# Side-chain replacements in an antibody Fv against a Paraburkholderia CdiI protein

The target was a CdiI immunity protein domain-containing protein from Paraburkholderia.

Target sequence: MKYYDLGQLIGGYFNEDFDYWGNTIEELVRACASGCTPEMINATVADIDRFKSDHAGNLDAAFEQEFGYQCDPTAWEQTTEAFLDKLKRLLLSE

Starting Fv, with the heavy chain (HC) and light chain (LC) each numbered sequentially: VH: EVQLLESGGGLVQPGGSLRLSCAASGFNFDYFRLNWVRQAPGKGLEWVSSIDGHEDTTYYADSVKGRFTISRDNSKNTLYLQMNSLRAEDTAVYYCAGGYWFGLKMVWGQGTTVTVSS VL: DIQMTQSPSSLSASVGDRVTITCRSSQRIGKFLNWYQQKPGKAPKLLIFVASMLASGVPSRFRGSGSETDFTLTISGLQPEDSATYYCQQYYGLPYTFGGGTKVEIK

Modelled complex:
């Protein structure tokens, strides 16, 4: 199962070049959202919700399997769940 | 890092066919939207075709619709362009390009030359 | 189709000059516009995305601005390596379309 729009946020902004955009999750999400249409933002939020629902009780392993090559939430001082919740909150505040 | 490398260009007669390939290296191929963009000699850039990474939805410029077919094989990290019924005006350097939403990680290949001539 | 009108088609300037290239779309496209630099025999290189965001490794003398229908690329303090053709490109909708290009030459 693919999480296409969430993959755009993680792969495009939370990769090894993240510091081009900033040094905080807020800065990275803001950079991404400024280039996104409302439809892209809504699809990303839906992907976050679906990812959490699909992998309830197994969220850390699922995130590492799907996105671990690009992103480790603990490098941002977050649990996987807190990281995803923060992404969603920030996307919705745009 | 993601790199794209085109191949399969060459000289072909009008009405002929060619298949272009674009080999990708990198982890993120499945999530890329991939594109073919061409440039005729001495001319500007022209978008030709796109394919989405998730649903394999395809899009074509009117000038190539019905003659060209874009496809991808994620197991081989390869994008294809099947070009049929070639015309002189299809003569160009063909680039593959793609990435996450058009931004910092937009990657272009070096191009492959297609010449359609008798 | 969304037409992108780019001007001038060419310009000649001296090292150190400030040059401005404009791009106008036939309809409102938000900020969904890229700028590319292309040197002869090379693939295009992404310079600016989302109208104003500098791509990785691009010098700060390049600046993009504008939204909706009117966009500019400004090079402040032109350098010899900036001799190239510059293209704008909208990604608001398919078909993606490019401006006709602006060839920048150094005197």
């Amino acid at each position: 199962m693919k999480y296409y729009d969430l993959g755009q946020l993680i792969g495009g902004y939370f990769n090894e070049d993240f510091d081009y955009w900033g040094n905080t999750i807020e800065e990275l999400v803001r950079a991404c959202a400024s280039g996104c249409t409302p439809e892209m933002i809504n699809a990303t939020v839906a992907d976050i919700d679906r990812f959490k629902s699909d992998h309830a009780g197994n969220l850390d392993a699922a995130f590492e399997q799907e996105f671990g090559y690009q992103c480790d939430p603990t490098a941002w001082e977050q649990t996987t769940e807190a990281f995803l919740d923060k992404l969603k909150r920030l996307l919705l505040s745009e | 890092e993601v790199q794209l490398l085109e191949s399969g260009g060459g000289l072909v007669q009008p009405g002929g066919s060619l298949r272009l390939s674009c080999a990708a290296s990198g982890f993120n191929f499945d999530y890329f939207r991939l594109n073919w963009v061409r440039q005729a000699p001495g001319k500007g850039l022209e978008w030709v075709s796109s394919i989405d990474g998730h649903e394999d939805t395809t899009y074509y410029a009117d000038s190539v619709k019905g003659r060209f077919t874009i496809s991808r094989d994620n197991s081989k990290n390869t994008l294809y362009l099947q070009m049929n019924s070639l015309r002189a005006e299809d003569t160009a350097v063909y680039y593959c390009a793609g990435g996450y939403w058009f931004g910092l990680k937009m990657v272009w290949g070096q191009g492959t030359t297609v010449t359609v001539s008798s | 189709d969304i037409q992108m009108t780019q001007s001038p088609s060419s310009l000649s300037a001296s090292v150190g000059d400030r040059v401005t290239i404009t791009c106008r779309s036939s309809q409102r496209i938000g900020k969904f516009l890229n700028w590319y630099q292309q040197k002869p025999g090379k693939a295009p290189k992404l310079l600016i995305f989302v109208a104003s965001m500098l791509a990785s490794g691009v010098p700060s003398r390049f600046r993009g601005s504008g939204s909706e229908t009117d966009f500019t690329l400004t090079i402040s303090g032109l350098q010899p390596e900036d001799s190239a053709t510059y293209y704008c490109q909208q990604y608001y909708g398919l078909p993606y379309t490019f401006g006709g290009g602006t060839k920048v030459e150094i005197k």

All structures and effects on binding here are a structure prediction model's estimates, not measurements.

## Trial 1: HC Gly53→Ile

HC Gly53, in CDR-H2, only grazed target Tyr4. With Ile there, the Fv was predicted to be a poorer binder than the parent, meaning the best design so far, here the starting one. The variant could not be placed reliably on the target. A branched side chain may have crowded this spot or strained a turn that relied on glycine's flexibility.

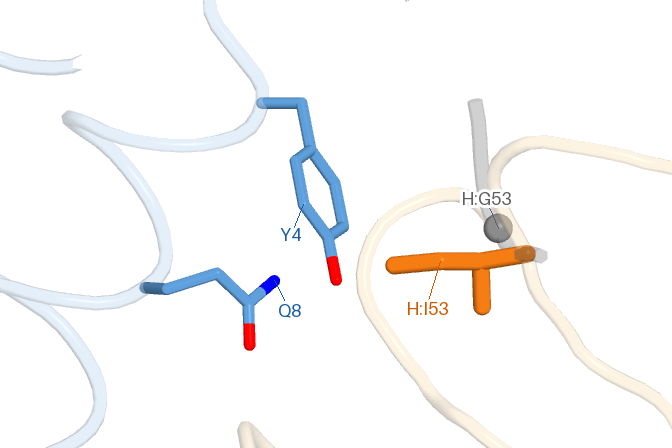
HC Gly53→Ile near target Tyr4 and Gln8, with the old residue in gray, the new one in orange and the target in blue. Only one of the repeated predictions is pictured each time, with dashes for its possible hydrogen bonds; some don't hold up in repeat predictions, and the text doesn't count them.

## Trial 2: HC Tyr100→Asp

HC Tyr100, in CDR-H3, lay against target Gly7, Gln8, Gly11 and Gly12. Following the replacement with Asp, the Fv was expected to bind more weakly, and its binding geometry was uncertain. Glycines leave a flat patch on a helix where a ring can lie close to the backbone. A short carboxylate would presumably cover little of it and be costly to take out of water.

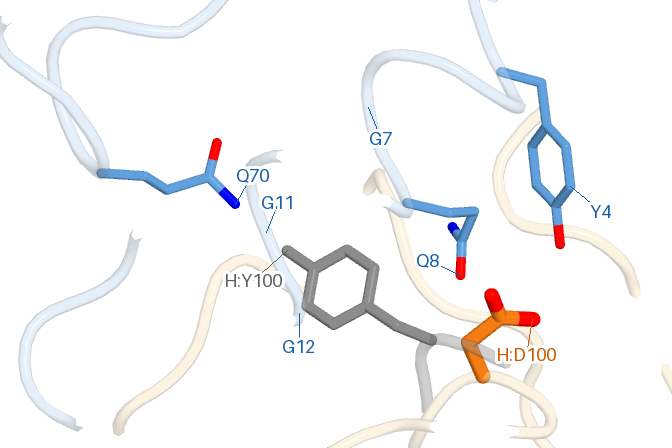
HC Tyr100→Asp with target Tyr4, Gly7, Gln8, Gly11, Gly12 and Gln70.

## Trial 3: HC Tyr100→Ile/LC Phe49→Glu

HC Tyr100 covered that glycine patch, while LC Phe49, a framework residue, rested against target Trp21. With Ile and Glu in their places, the target was predicted to be engaged less well than by the parent. No dependable complex emerged. Ile lacks a flat face and Glu would put a charge beside an indole, so either replacement, or both, could have been responsible.

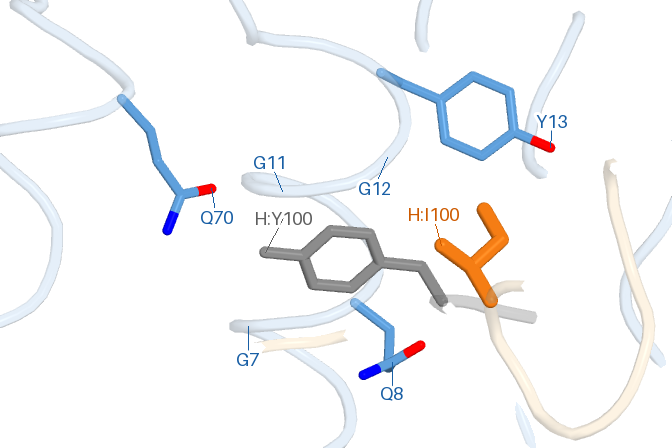
HC Tyr100→Ile with target Gly7, Gln8, Gly11, Gly12, Tyr13 and Gln70.

## Trial 4: HC Tyr100→Ser

Here Ser alone replaced the ring lying across target Gly7, Gln8, Gly11 and Gly12. Set against the parent, this variant was a weaker predicted binder, again without a settled position on the target. Ser is uncharged, so charge was probably not the whole problem with Asp. The shared loss was the broad aromatic surface.

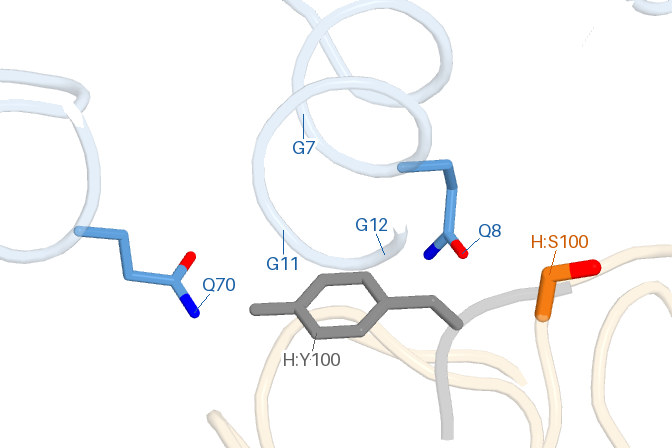
HC Tyr100→Ser with target Gly7, Gln8, Gly11, Gly12 and Gln70.

## Trial 5: HC Gly99→Asp

HC Gly99, in CDR-H3, had no consistent contact with the target. Asp made the Fv bind worse in the prediction and left its placement unclear. The contacts did not explain this, though a side chain here might have disturbed the loop that presents HC Tyr100.

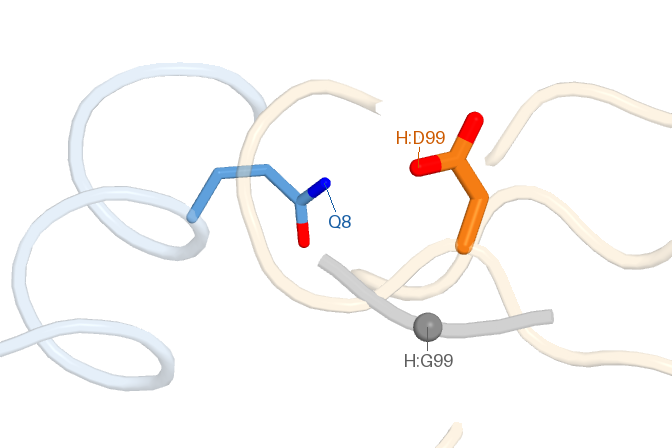
HC Gly99→Asp near target Gln8.

## Trial 6: LC Ala55→Lys

LC Ala55, in CDR-L2, made only glancing contact with target Tyr20. The predicted effect of Lys was much stronger binding, and this variant became the parent.

The lysine itself still only brushed Tyr20, but HC Leu104 gained contact with target Tyr13. The benefit may have come from a slightly different seating of the Fv, or from added positive charge facing an acidic target. No direct contact of the lysine accounted for its size.

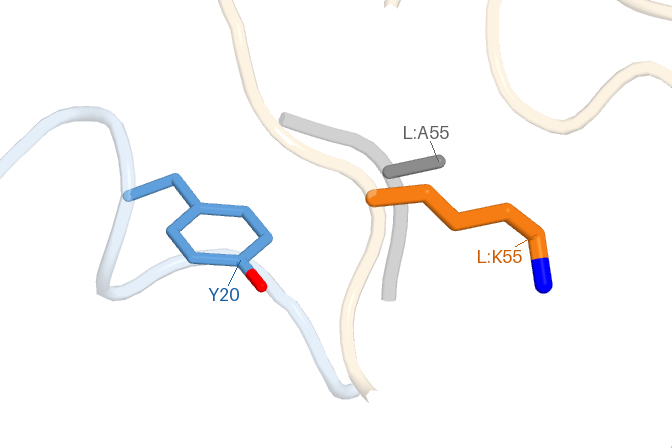
LC Ala55→Lys near target Tyr20, with the old binder superimposed on the new pose.

## Trial 7: HC His54→Asn/HC Leu104→Tyr

HC His54, in CDR-H2, leaned against target Tyr4, and HC Leu104, in CDR-H3, nestled among target Gly12, Tyr13 and Trp21. With Asn and Tyr respectively, the Fv was predicted to be a far poorer binder than the parent. The model found no convincing arrangement for the complex. Tyr may have been too long and rigid for the leucine's niche, but this trial alone could not separate the replacements.

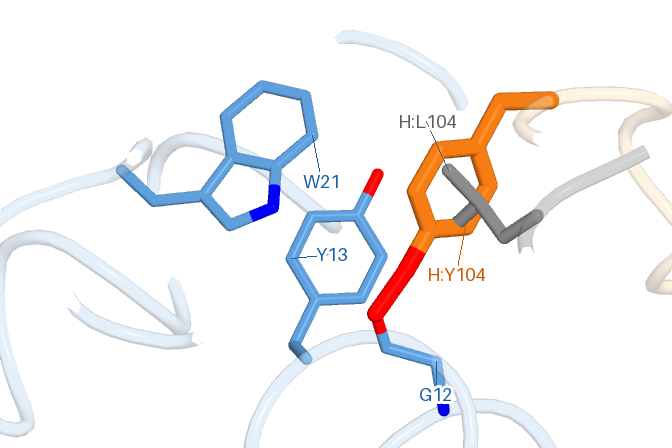
HC Leu104→Tyr with target Gly12, Tyr13 and Trp21.

## Trial 8: HC Trp101→Tyr

HC Trp101, in CDR-H3, touched target Asp5, Gln8, Cys32, Cys36 and Met40, and its backbone hydrogen-bonded to Gln8. Following the replacement with Tyr, the Fv was expected to bind more strongly. It was carried forward alongside LC Lys55.

Tyr101 kept the Gln8 and Met40 contacts and the backbone bond. It gave up the cysteines, but met target Tyr4 and hydrogen-bonded to Asp5, while LC Val50 gained contact with target Trp21. A smaller ring with a polar tip seemed to suit this partly polar site.

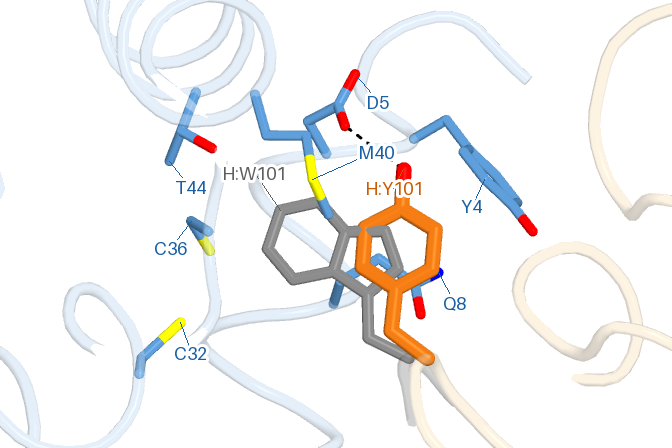
HC Trp101→Tyr with target Tyr4, Asp5, Gln8, Cys32, Cys36, Met40 and Thr44.

## Trial 9: HC Phe102→Gln

HC Phe102, in CDR-H3, sat against target Gly35 and Met40. With Gln in place, the modelled engagement of the target was far worse than the parent's. Gln hydrogen-bonded to target Tyr13 and the backbone of Gly35, but lost the nonpolar packing. Those bonds probably did little more than replace bonds to water, a poor exchange for burying a ring against methionine.

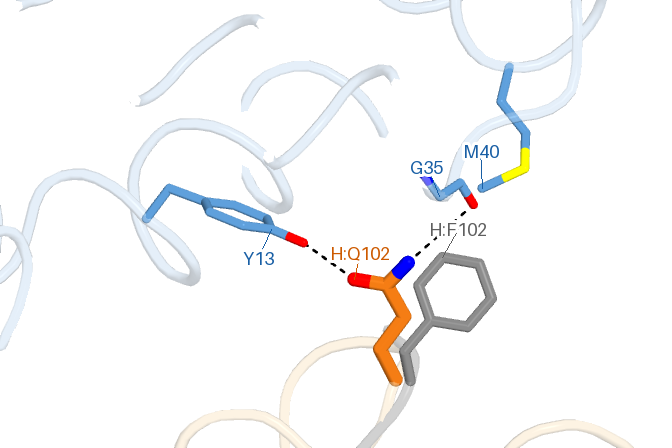
HC Phe102→Gln with target Tyr13, Gly35 and Met40.

## Trial 10: HC His54→Asn

This time the histidine against target Tyr4 was replaced on its own. The Asn variant was predicted to be about equivalent to the parent, which was retained. Asn made only marginal contact with Tyr4, suggesting that the histidine's packing was worth little. That pointed to HC Leu104→Tyr as the likelier culprit in trial 7, although the parent had changed in between.

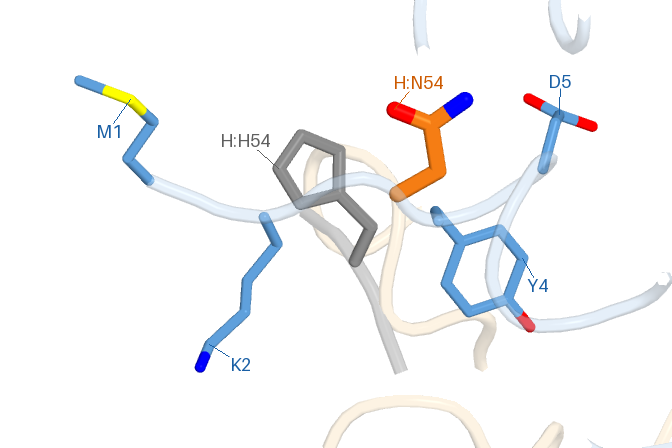
HC His54→Asn with target Met1, Lys2, Tyr4 and Asp5.

## Trial 11: LC Lys55→Arg

In this parent, LC Lys55 had no persistent target contact. Arg made essentially no difference to predicted binding, and Lys stayed. The arginine just reached target Tyr20. The tie was consistent with a long, positive side chain helping here without needing a specific partner.

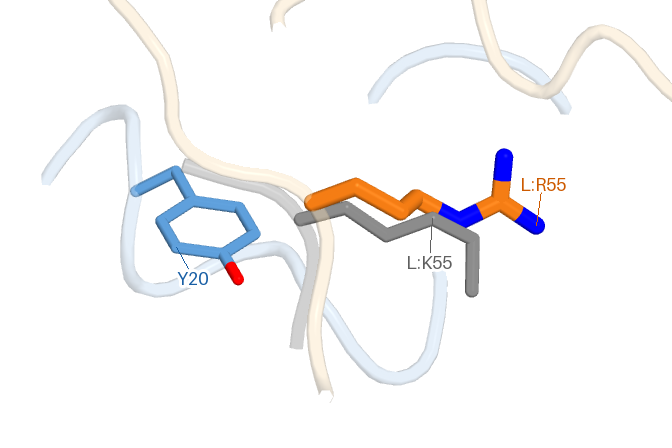
LC Lys55→Arg near target Tyr20.

## Trial 12: LC Tyr96→Trp

LC Tyr96, in CDR-L3, made no regular contact with the target. The expected effect of Trp was much weaker binding. Trp did not reach the target either, and LC Val50 lost its contact with target Trp21. This part of CDR-L3 usually lies where the two variable domains meet, so the bigger ring may have shifted their pairing or nudged CDR-H3.

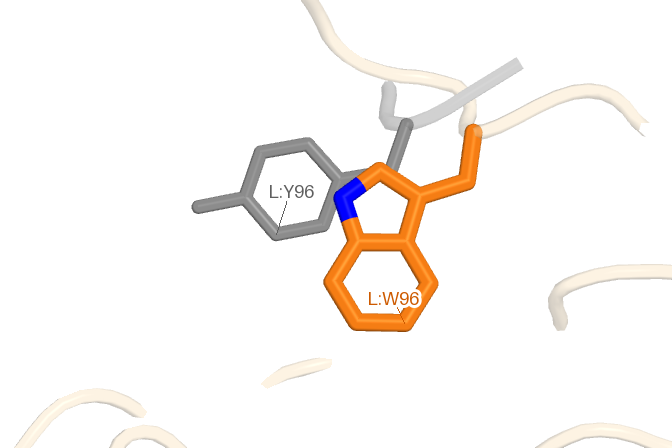
LC Tyr96→Trp, with no target residue close enough to be drawn.

## Trial 13: HC Tyr100→Glu

HC Tyr100 now lay over target Gln8, Gly11 and Gly12 and hydrogen-bonded to Gln70. With Glu, the Fv was predicted to be a far poorer binder than the parent, and no trustworthy pose was obtained. Extra reach compared with Asp apparently could not substitute for the ring. Ile and Ser fitted the same reading, as neither offered a flat face to the glycines.

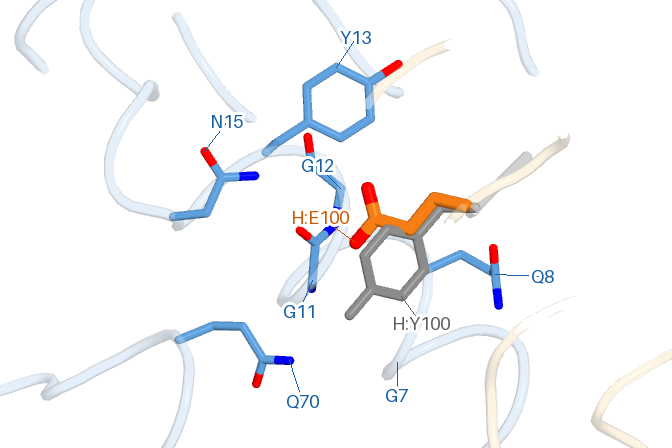
HC Tyr100→Glu superimposed on the earlier design's pose, with target Gly7, Gln8, Gly11, Gly12, Tyr13, Asn15 and Gln70.

## Trial 14: HC Tyr31→Met

HC Tyr31, in CDR-H1, contacted target Tyr3, Tyr4, Gly7, Glu66 and Phe67. It hydrogen-bonded to Glu66 and, through its backbone, to Gln8. Following the replacement with Met, the Fv was expected to bind much more weakly.

Met kept Gly7, Phe67 and the backbone bond, but lost Tyr3, Tyr4 and Glu66. Elsewhere, HC Phe102 picked up target Cys36 and LC Val50 left Trp21. Hydrophobicity alone was apparently insufficient where tyrosine had supplied both a wide ring and a hydroxyl.

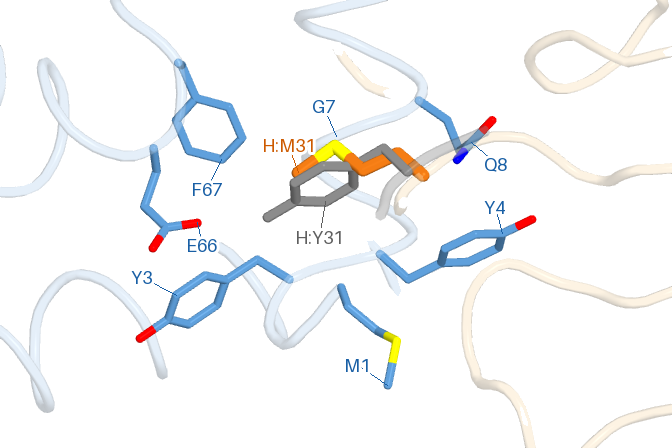
HC Tyr31→Met with target Met1, Tyr3, Tyr4, Gly7, Gln8, Glu66 and Phe67.

## Trial 15: HC Gly53→Ile

The replacement from trial 1 was repeated on the current parent, where HC Gly53 still only skimmed target Tyr4. With Ile in place, predicted engagement was far worse than the parent's.

This time the contacts could be read. Ile pressed against Tyr4 and HC Tyr31 gained a hydrogen bond to the backbone of target Tyr3, but HC Tyr101 lost its Tyr4 contact. The added bulk probably disturbed the fit around Tyr4, in keeping with the crowding suspected earlier.

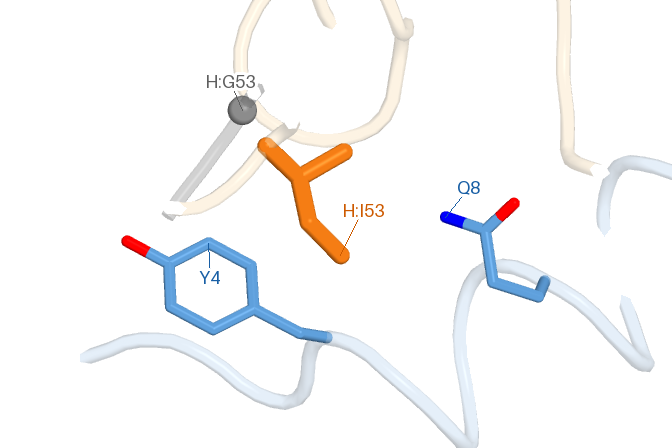
HC Gly53→Ile with target Tyr4 and Gln8.

## Trial 16: HC Gly26→Leu/HC His54→Asn

HC Gly26, in CDR-H1, had no lasting target contact, and HC His54 rested against target Tyr4. The variant carrying Leu and Asn was a stronger predicted binder than the parent, and both replacements were kept.

Leu26 also stayed off the target, and Asn54 only grazed Tyr4. Since Asn alone had been neutral on this same parent, the gain pointed to Leu26, by itself or in concert with Asn. The contacts offered no explanation, though Leu might have restricted the shape of CDR-H1.

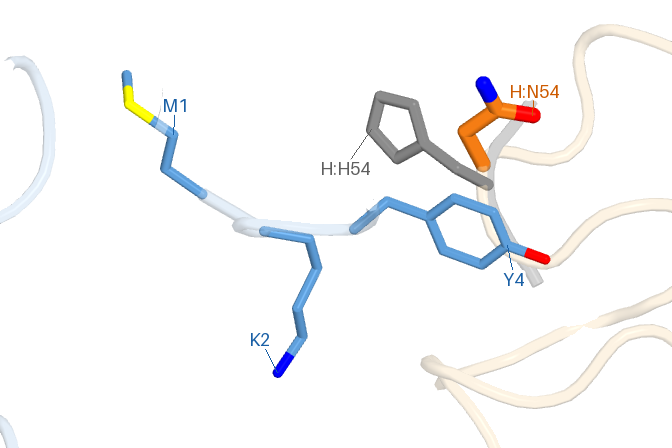
HC His54→Asn with target Met1, Lys2 and Tyr4.

## The best design

The best design carried HC Gly26→Leu/HC His54→Asn/HC Trp101→Tyr/LC Ala55→Lys. It was predicted to bind far better than the starting Fv, with a confidently modelled interface.

Final sequence: VH: EVQLLESGGGLVQPGGSLRLSCAASLFNFDYFRLNWVRQAPGKGLEWVSSIDGNEDTTYYADSVKGRFTISRDNSKNTLYLQMNSLRAEDTAVYYCAGGYYFGLKMVWGQGTTVTVSS VL: DIQMTQSPSSLSASVGDRVTITCRSSQRIGKFLNWYQQKPGKAPKLLIFVASMLKSGVPSRFRGSGSETDFTLTISGLQPEDSATYYCQQYYGLPYTFGGGTKVEIK

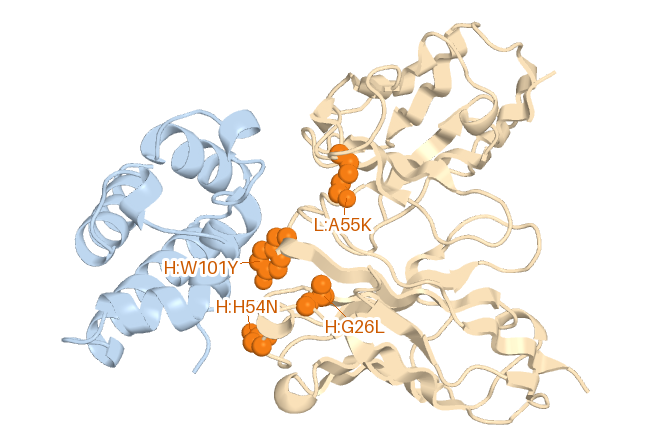
The whole final complex, with the target in pale blue, the binder in pale orange and the side chains that differ from the start as orange spheres.

## What this target wants from a binder

The predictions favored aromatic side chains at the core. HC Tyr31 lay among target Tyr3, Tyr4, Gly7 and Phe67 and bonded to Glu66. HC Tyr100 covered target Gly11 and Gly12 and bonded to Gln70, while HC Phe102 met target Gly35 and Met40. At HC 101, Tyr was preferred to Trp, although its bond to target Asp5 was not evident in the final model. The backbones of HC 31 and 101 both held target Gln8.

Around that core, HC Leu104 fitted against target Tyr13 and Trp21, and LC Phe32, Val50 and Met53 touched target Gly35, Trp21 and Tyr20 respectively. HC Phe27 met target Tyr69. Salt bridges joined HC Lys105 to target Glu16 and Asp17, and HC Asp30 to target Lys2. None of these positions was varied on its own. At the margins, the predictions favored Lys or Arg at LC 55 and Leu at HC 26, the latter tested only with Asn54, and accepted His or Asn at HC 54.

The predictions disfavored nonaromatic replacements at HC 31, 100 and 102, even one that added hydrogen bonds. They also disfavored bulk at HC Gly53, whose backbone bonded to target Tyr4 in the final model, and probably at HC Leu104. Asp at HC 99 and Trp at LC 96 were both expected to weaken binding, so positions that did not touch the target still appeared to need their original side chains' size or character.